Minibinder design against a pentapeptide repeat-containing protein from Pentapetalae

Target sequence: MDACLIDCSFSEADLRSAHLQNADLTNANLENANLEGANLKGATLSNANLKGANLQRAYLRQVNLRETHLEGAKLDGANLNGAIR

Starting binder sequence: DKLAKKYKKLIKKAAKSDDPKAYKKVIKLIKEFLEEAFKEGEDYRKILKFLKSIQKIIPEDSKDMKEARNFLAKAIVFIFNLIMAENQ

Backbone model:
């Protein structure tokens, strides 16, 4: 994908309902970001920092979360179908 | 390239200000860059690269710059979606 978001700094960002399908967010800093309702289907989150992030009702279908940092993240109502954890 | 270099310099200077309202100047400069880049028909991928480079200039841990960082994050996502729409 030409739309590469690798290493982006989104710490504490308001990204509610953001359209991030298929985004490459490798190494991105999303610590304490508000991603409520965001569409992350198919996104790459390798080594992404999601500590404390609000992922309530986010769409996380088919994302690999094994190498993400999720301490304190809120996942209530998130769609995790096919996600790897 | 000349447009990106000009605005990167201006934004760097504004982001180093001790004025707690300097974030307004930073946001204004980003908006001005985007207006000129769209008018020139600049490649969206070059715009995205510029915006990502601005994130390294604005202090990540500055409370005074929080609104500028948030505006920049939304601008980055906006450009990302323009690129994705082109690829459809």
């Amino acid at each position: 994908m030409d739309a590469c978001l690798i290493d982006c700094s989104f710490s504490e960002a308001d990204l509610r309902s953001a359209h991030l399908q298929n985004a490459d967010l490798t190494n991105a800093n999303l610590e304490n970001a508000n991603l409520e309702g965001a569409n992350l289907k198919g996104a790459t989150l390798s080594n992404a920092n999601l500590k404390g992030a609000n992922l309530q009702r986010a769409y996380l279908r088919q994302v690999n979360l094994r190498e993400t940092h999720l301490e304190g993240a809120k996942l209530d109502g998130a769609n995790l179908n096919g996600a790897i954890r | 390239d000349k447009l990106a270099k000009k605005y990167k310099k201006l934004i760097k200077k504004a982001a180093k200000s001790d004025d707690p309202k300097a974030y307004k100047k930073v946001i204004k400069l980003i908006k001005e860059f985007l207006e000129e880049a769209f008018k020139e028909g600049e490649d969206y991928r070059k715009i995205l690269k510029f915006l990502k480079s601005i994130q390294k200039i604005i202090p990540e841990d500055s409370k005074d710059m929080k609104e500028a960082r948030n505006f920049l994050a939304k601008a980055i996502v906006f450009i990302f979606n323009l690129i994705m729409a082109e690829n459809q």

All structures and binding effects described here were computed, not measured.

Trial 1. The starting design, the first reference, received Gln55 to His and Phe80 to Met. Gln55, in helix 3, had touched target Ser9 and hydrogen-bonded to its backbone. Phe80, in helix 4, had rested against target Ala3, Leu5, Leu20 and Ala23. Predicted binding was greatly reduced, and the variant could not be placed reliably on the target. Flexible methionine may have filled this nonpolar patch less well than a flat ring, although His55 could equally have been responsible.

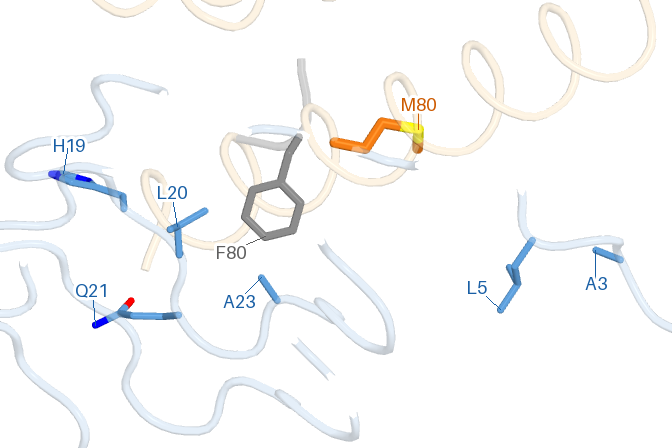
Phe80 to Met, with the old side chain in gray, the new one in orange and target residues, including Ala3, Leu5, Leu20 and Ala23, in blue. In every panel, a dashed line is a polar contact in that particular model; some don't hold up in repeat predictions, and the text doesn't count them.

Trial 2. The replacements were Lys52 to Arg, Asn70 to Ile and Phe80 to Tyr. Lys52, in helix 3, had hydrogen-bonded to the backbone of target Cys4 and Ile6 and touched Cys8. Asn70, in helix 4, had bonded to the target's Asp14 backbone, and Phe80 had covered the nonpolar patch. The combination was computed to be highly unfavorable, leaving no trustworthy binding geometry. Isoleucine has no hydrogen-bonding side chain, arginine ends in a bulkier group, and tyrosine brings a hydroxyl to a greasy surface. Any of these might have mattered.

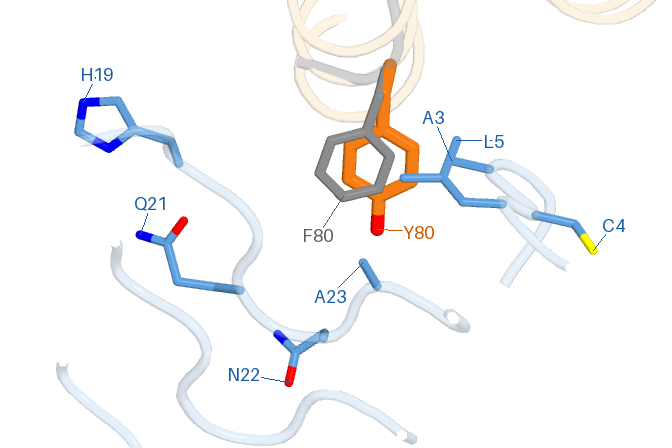
Phe80 to Tyr, overlaid on the earlier design's pose, near target Ala3, Leu5 and Ala23.

Trial 3. Ser17 to Asn, in a loop with no persistent target contact, was paired with Ile76 to Met in helix 4, where isoleucine had lain against target Phe10. Predicted binding was essentially unchanged, and the reference was kept. Asn17 stayed clear of the target, while Met76 retained Phe10 and also reached Cys8. The site apparently accepted another hydrophobic side chain without gaining from its longer reach.

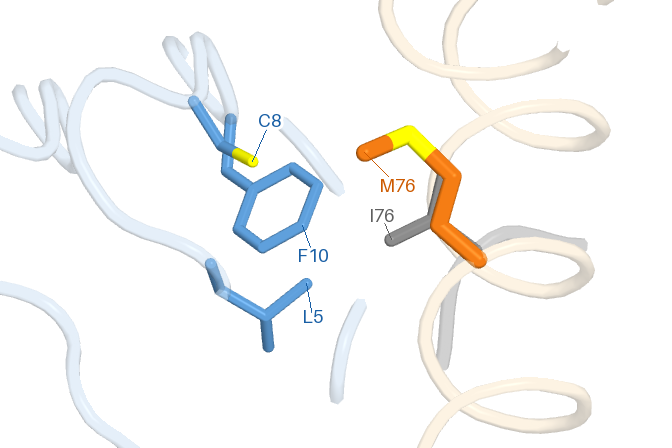
Ile76 to Met, beside target Leu5, Cys8 and Phe10.

Trial 4. Ile58 to Leu and Glu60 to Lys, both in a loop, were combined with Phe80 to Tyr. Ile58 had made no lasting target contact, Glu60 had hydrogen-bonded to target Ser9 and Asn29, and Phe80 had sat on the patch around target Leu5 and Leu20. These replacements were predicted to diminish binding sharply, and no dependable complex emerged. Lysine cannot accept hydrogen bonds as glutamate does. Tyr80, shared with trial 2, was also a suspect, but neither trial isolated it.

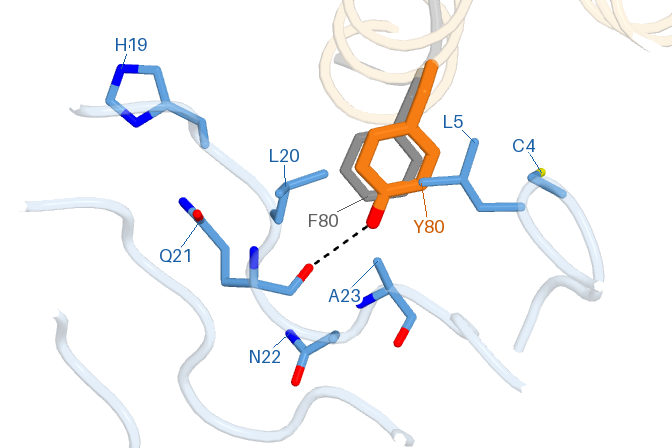
Phe80 to Tyr, near target Leu5, Leu20 and Ala23.

Trial 5. Lys52 to Tyr was tested with Ile83 to Val. Lys52 had bonded to the target backbone at Cys4 and Ile6, and Ile83, in helix 4, had touched target Ala3. The pair was predicted to be strongly deleterious, with the binder's position left uncertain. A rigid aromatic ring probably could not reproduce the way lysine's slender chain delivers an amino group to backbone carbonyls, though the shorter Val83 may have contributed.

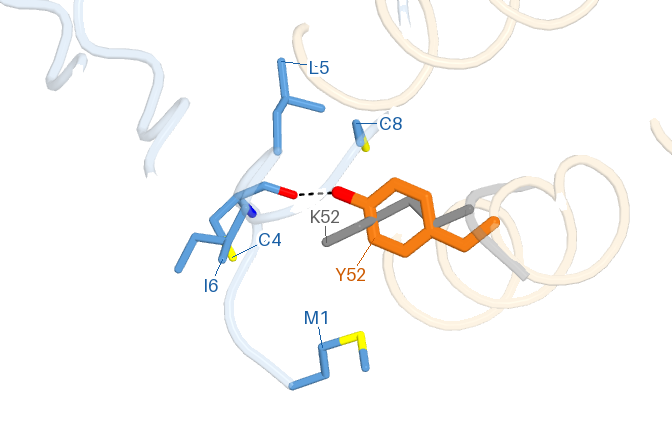
Lys52 to Tyr, near target Cys4, Ile6 and Cys8.

Trial 6. The sole replacement was Lys31 to Glu in helix 2, where lysine had no regular contact with the target. Predicted binding was improved, and this variant became the reference. Glu31 did not engage the target either, and the salt bridge from binder Arg45 to target Asp2 dropped out of the model, so the contacts did not explain the gain. An acidic residue may have stabilized this lysine-rich part of the binder.

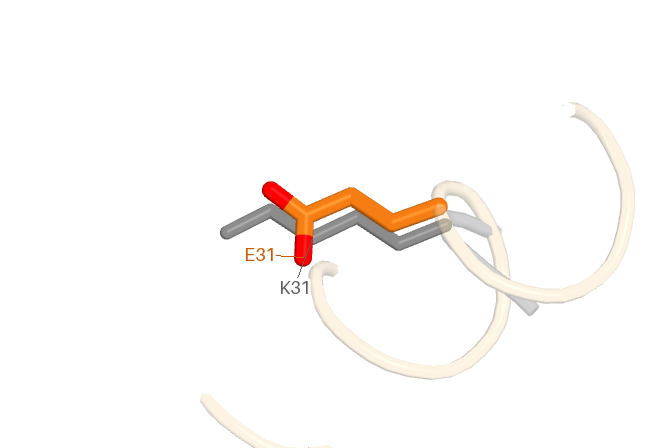
Lys31 to Glu, with no target residue close enough to be drawn.

Trial 7. Ala73 to Val enlarged a helix 4 residue that had sat against target Phe10. The replacement was expected to reduce affinity and was not kept. Val73 touched target Ala13 and Leu15 as well as Phe10. However, binder Asn70 lost its hydrogen bond to the target's Asp14 backbone, and binder Lys74 traded its salt bridge and close fit with Asp14 for a backbone bond. The branched side chain probably nudged the helix out of position, at a cost that outweighed the added packing.

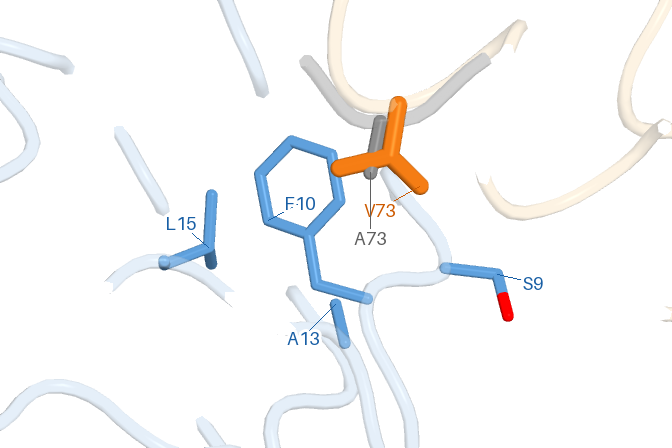
Ala73 to Val, beside target Phe10, Ala13 and Leu15.

Trial 8. Lys74 to Glu reversed the charge of a helix 4 residue that had lain against target Asp14 and formed a salt bridge with it. The change was computed to be unfavorable, so the reference stood. Glu74 only grazed Asp14, plausibly because the two carboxylates repelled each other.

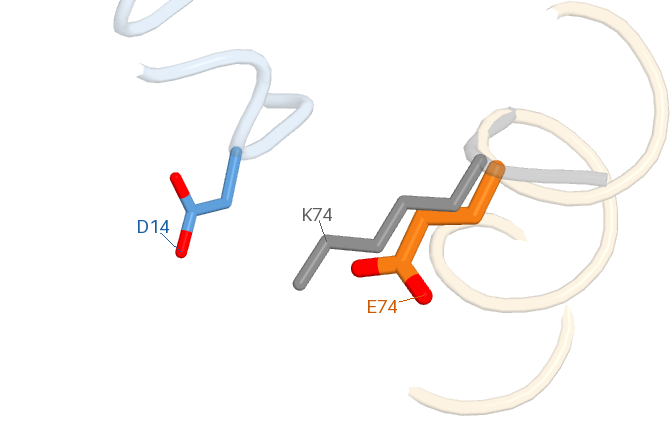
Lys74 to Glu, next to target Asp14.

Trial 9. Asp43 to Ala, in a loop without stable target contact, accompanied Gln55 to Asn, where glutamine had touched target Ser9 and bonded to its backbone. Together they were predicted to boost binding, and both were carried into the new reference. Ala43 remained out of contact, and Asn55 preserved both interactions with Ser9. The shorter amide may have made the same bond with less flexibility to lose, or removing a negative charge may have suited this acidic target. The two effects could not be separated.

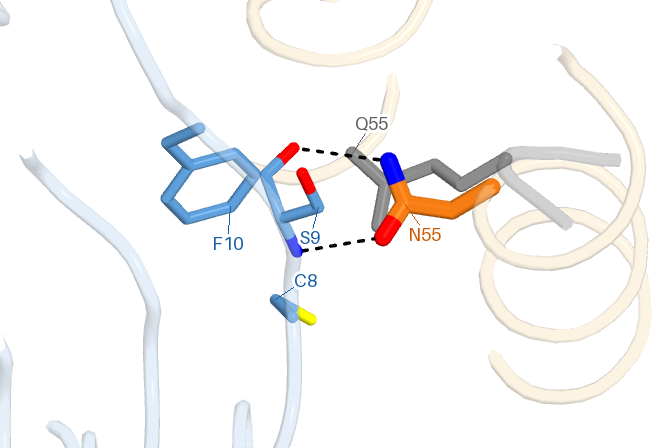
Gln55 to Asn, beside target Cys8, Ser9 and Phe10.

Trial 10. Lys74 to Glu was combined with Ile76 to Leu, altering the residues that had met target Asp14 and Phe10, respectively. Predicted binding was severely reduced, and the model did not settle on a credible arrangement. Repulsion from Asp14 probably contributed, as in trial 8. The larger loss here hinted that leucine's different branching also fitted poorly against Phe10, although the reference had changed in the meantime.

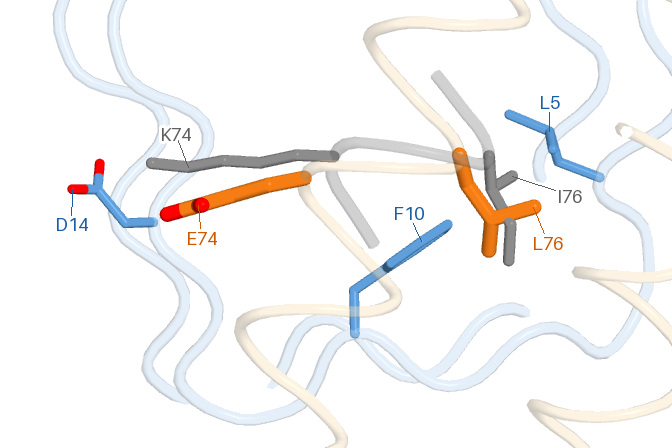
Ile76 to Leu and Lys74 to Glu, near target Leu5, Phe10 and Asp14.

Trial 11. The replacements were Lys52 to Pro, Ala73 to Val and Ile83 to Met. Lys52 had bonded to the backbone of target Cys4 and Ile6, Ala73 had touched target Phe10, and Ile83 had touched target Ala3. The set was expected to reduce affinity drastically, and no reliable docked structure resulted. Proline lacks lysine's amino group and tends to disrupt helices, and Val73 had already been computed to be unfavorable alone. The role of Met83 remained unknown.

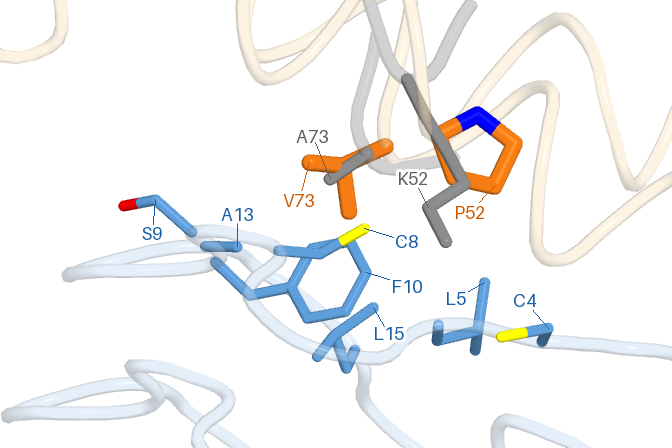
Lys52 to Pro and Ala73 to Val, near target Cys4, Cys8, Phe10 and Leu15.

Trial 12. Glu35 to Asp shortened a helix 2 side chain that had no sustained contact with the target. The replacement was predicted to be neutral and was not adopted. Asp35 likewise stayed off the interface, while binder Leu48 lost its contact with target Leu5 at no evident cost. Keeping the same charge away from the binding face presumably changed little.

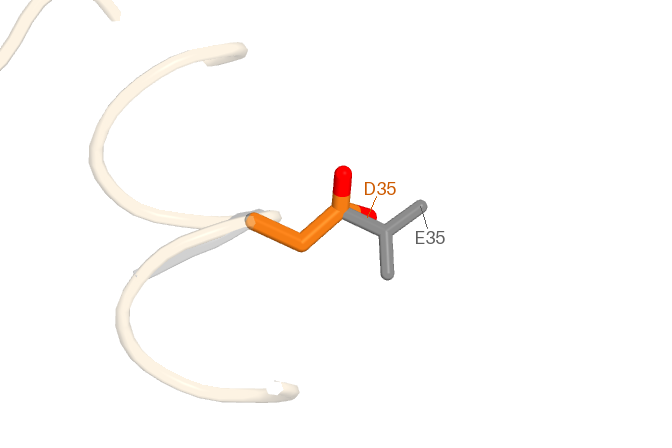
Glu35 to Asp, with no target residue near enough to appear.

Trial 13. Asp1 to Ser and Asp18 to Thr, at loop positions that had not engaged the target, were made along with Lys74 to Gln, where lysine had formed the salt bridge to target Asp14. The combination was expected to enhance affinity, and all three replacements entered the reference. Ser1 and Thr18 made no lasting contacts, Gln74 hydrogen-bonded to the Asp14 backbone, and a contact between binder Leu48 and target Ala3 disappeared. The salt bridge was thus dispensable here. A neutral amide could approach Asp14 without the repulsion inferred for glutamate, but removing the two aspartates might also have produced the gain.

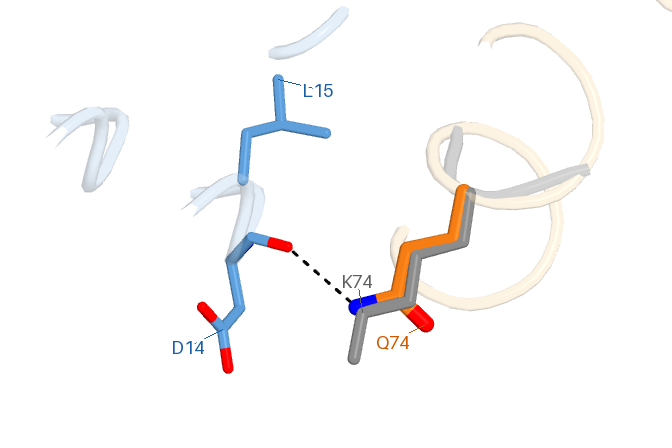
Lys74 to Gln, beside target Asp14 and Leu15.

Trial 14. Ala73 to Gly removed the methyl group that had touched target Phe10. Predicted binding was reduced, and alanine was retained. Gly73 made only marginal contact with target Phe10 and Leu15. Binder Glu60, Lys66 and Val77 gained contacts with target Asn29, Glu12 and Phe10, respectively, but binder Lys52 lost its bond to the target's Ile6 backbone. Glycine probably left a gap and loosened the helix. Taken with trial 7, this suggested a space suited to alanine's size.

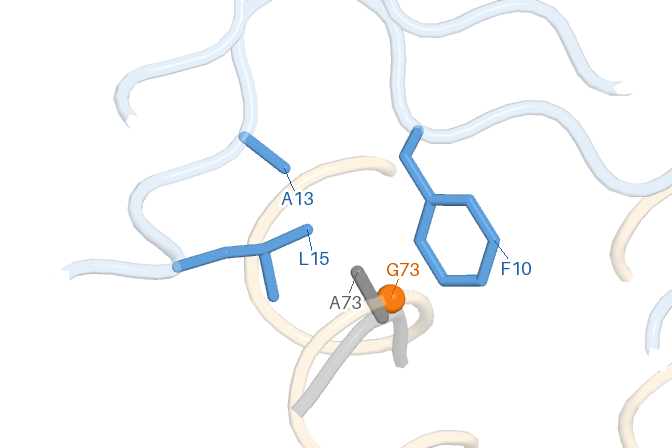
Ala73 to Gly, near target Phe10, Ala13 and Leu15.

Trial 15. Asn55 to Ser, Ile76 to Met and Ile83 to Leu altered the residues that had bonded to target Ser9, touched target Phe10 and touched target Ala3, respectively. This variant was computed to be very unfavorable and was set aside. Ser55 no longer held the target, Met76 kept Phe10, and Leu83 met target Cys4 instead of Ala3. Since Met76 had been tolerated in trial 3, a likelier cause was that serine was too short to reach the Ser9 backbone, though Leu83 could not be excluded.

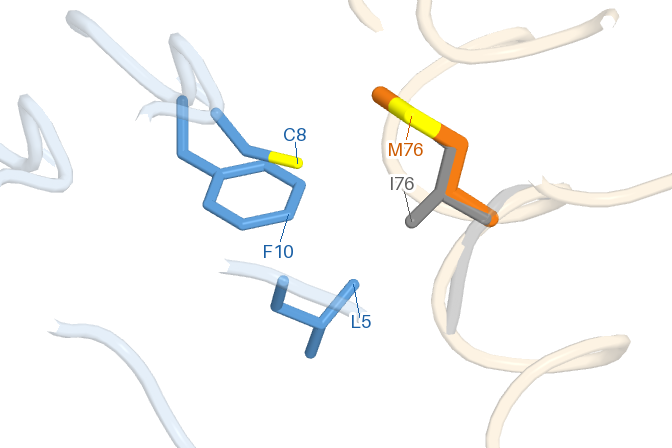
Ile76 to Met, near target Leu5, Cys8 and Phe10.

Trial 16. Ile83 to Gln put a polar side chain where isoleucine had touched target Ala3. Predicted binding was about the same, and the reference stayed in place. Gln83 gave up Ala3 and only brushed target Asp2. The Ala3 contact therefore seemed to contribute little, which pointed toward the accompanying replacements as the main causes in trials 5, 11 and 15.

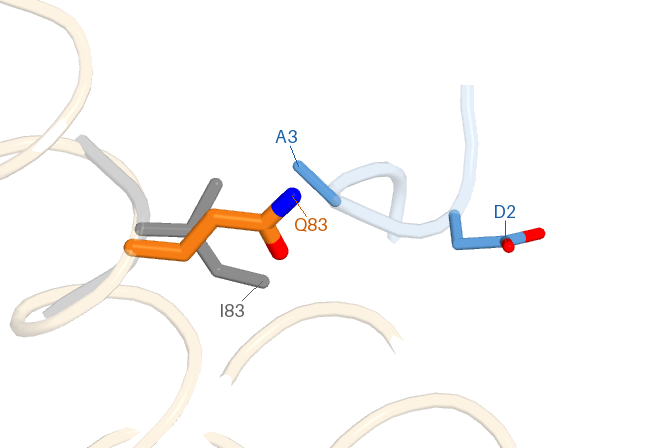
Ile83 to Gln, near target Asp2 and Ala3.

The best design was the reference from trial 13, carrying Asp1 to Ser, Asp18 to Thr, Lys31 to Glu, Asp43 to Ala, Gln55 to Asn and Lys74 to Gln. Its predicted binding was greatly improved over the start, and its interface was modelled with confidence.

Final binder sequence: SKLAKKYKKLIKKAAKSTDPKAYKKVIKLIEEFLEEAFKEGEAYRKILKFLKSINKIIPEDSKDMKEARNFLAQAIVFIFNLIMAENQ

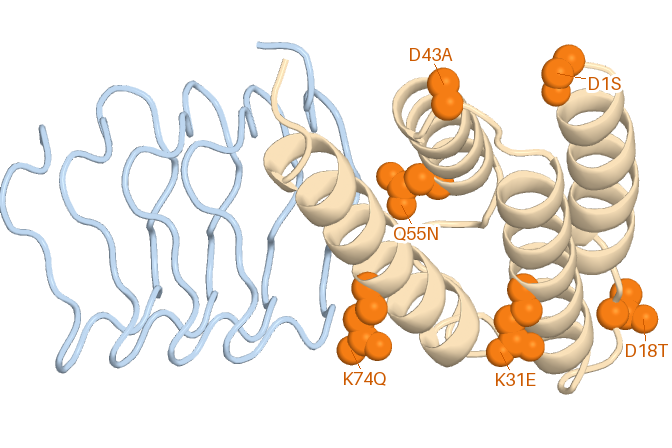
The final complex, with the target in pale blue, the binder in pale orange and side chains that differ from the start as orange spheres.

The predictions favored a binder that covered the target's loops with hydrophobic side chains and hydrogen-bonded to their exposed backbone. On the binder's helix 4, Phe80 covered target Ala3, Leu5, Leu20 and Ala23, Val77 met Leu20, and Ala73 and Ile76 met Phe10. Binder Leu48 and Met84 added contacts with target Leu5 and Ala3. Position 73 preferred alanine to either glycine or valine, position 76 tolerated methionine, and position 83 accepted glutamine.

Among the binder's polar residues, the favored arrangement had Lys52 bonding to the target backbone at Cys4 and Ile6, and amides doing so elsewhere: Asn55 at Ser9, Asn70 and Gln74 at Asp14, and Asn81 at His19. Binder Glu60 bonded to target Ser9 and Asn29, and binder Arg45 again paired with target Asp2 in the final model. The predictions argued against a negative charge at position 74 and against resizing Ala73. They also favored keeping Lys52, Glu60, Asn70, Phe80 and an amide at position 55, although these were only ever lost alongside other replacements. Positions away from the interface deserved attention too, since Glu31 improved predicted binding without a direct contact.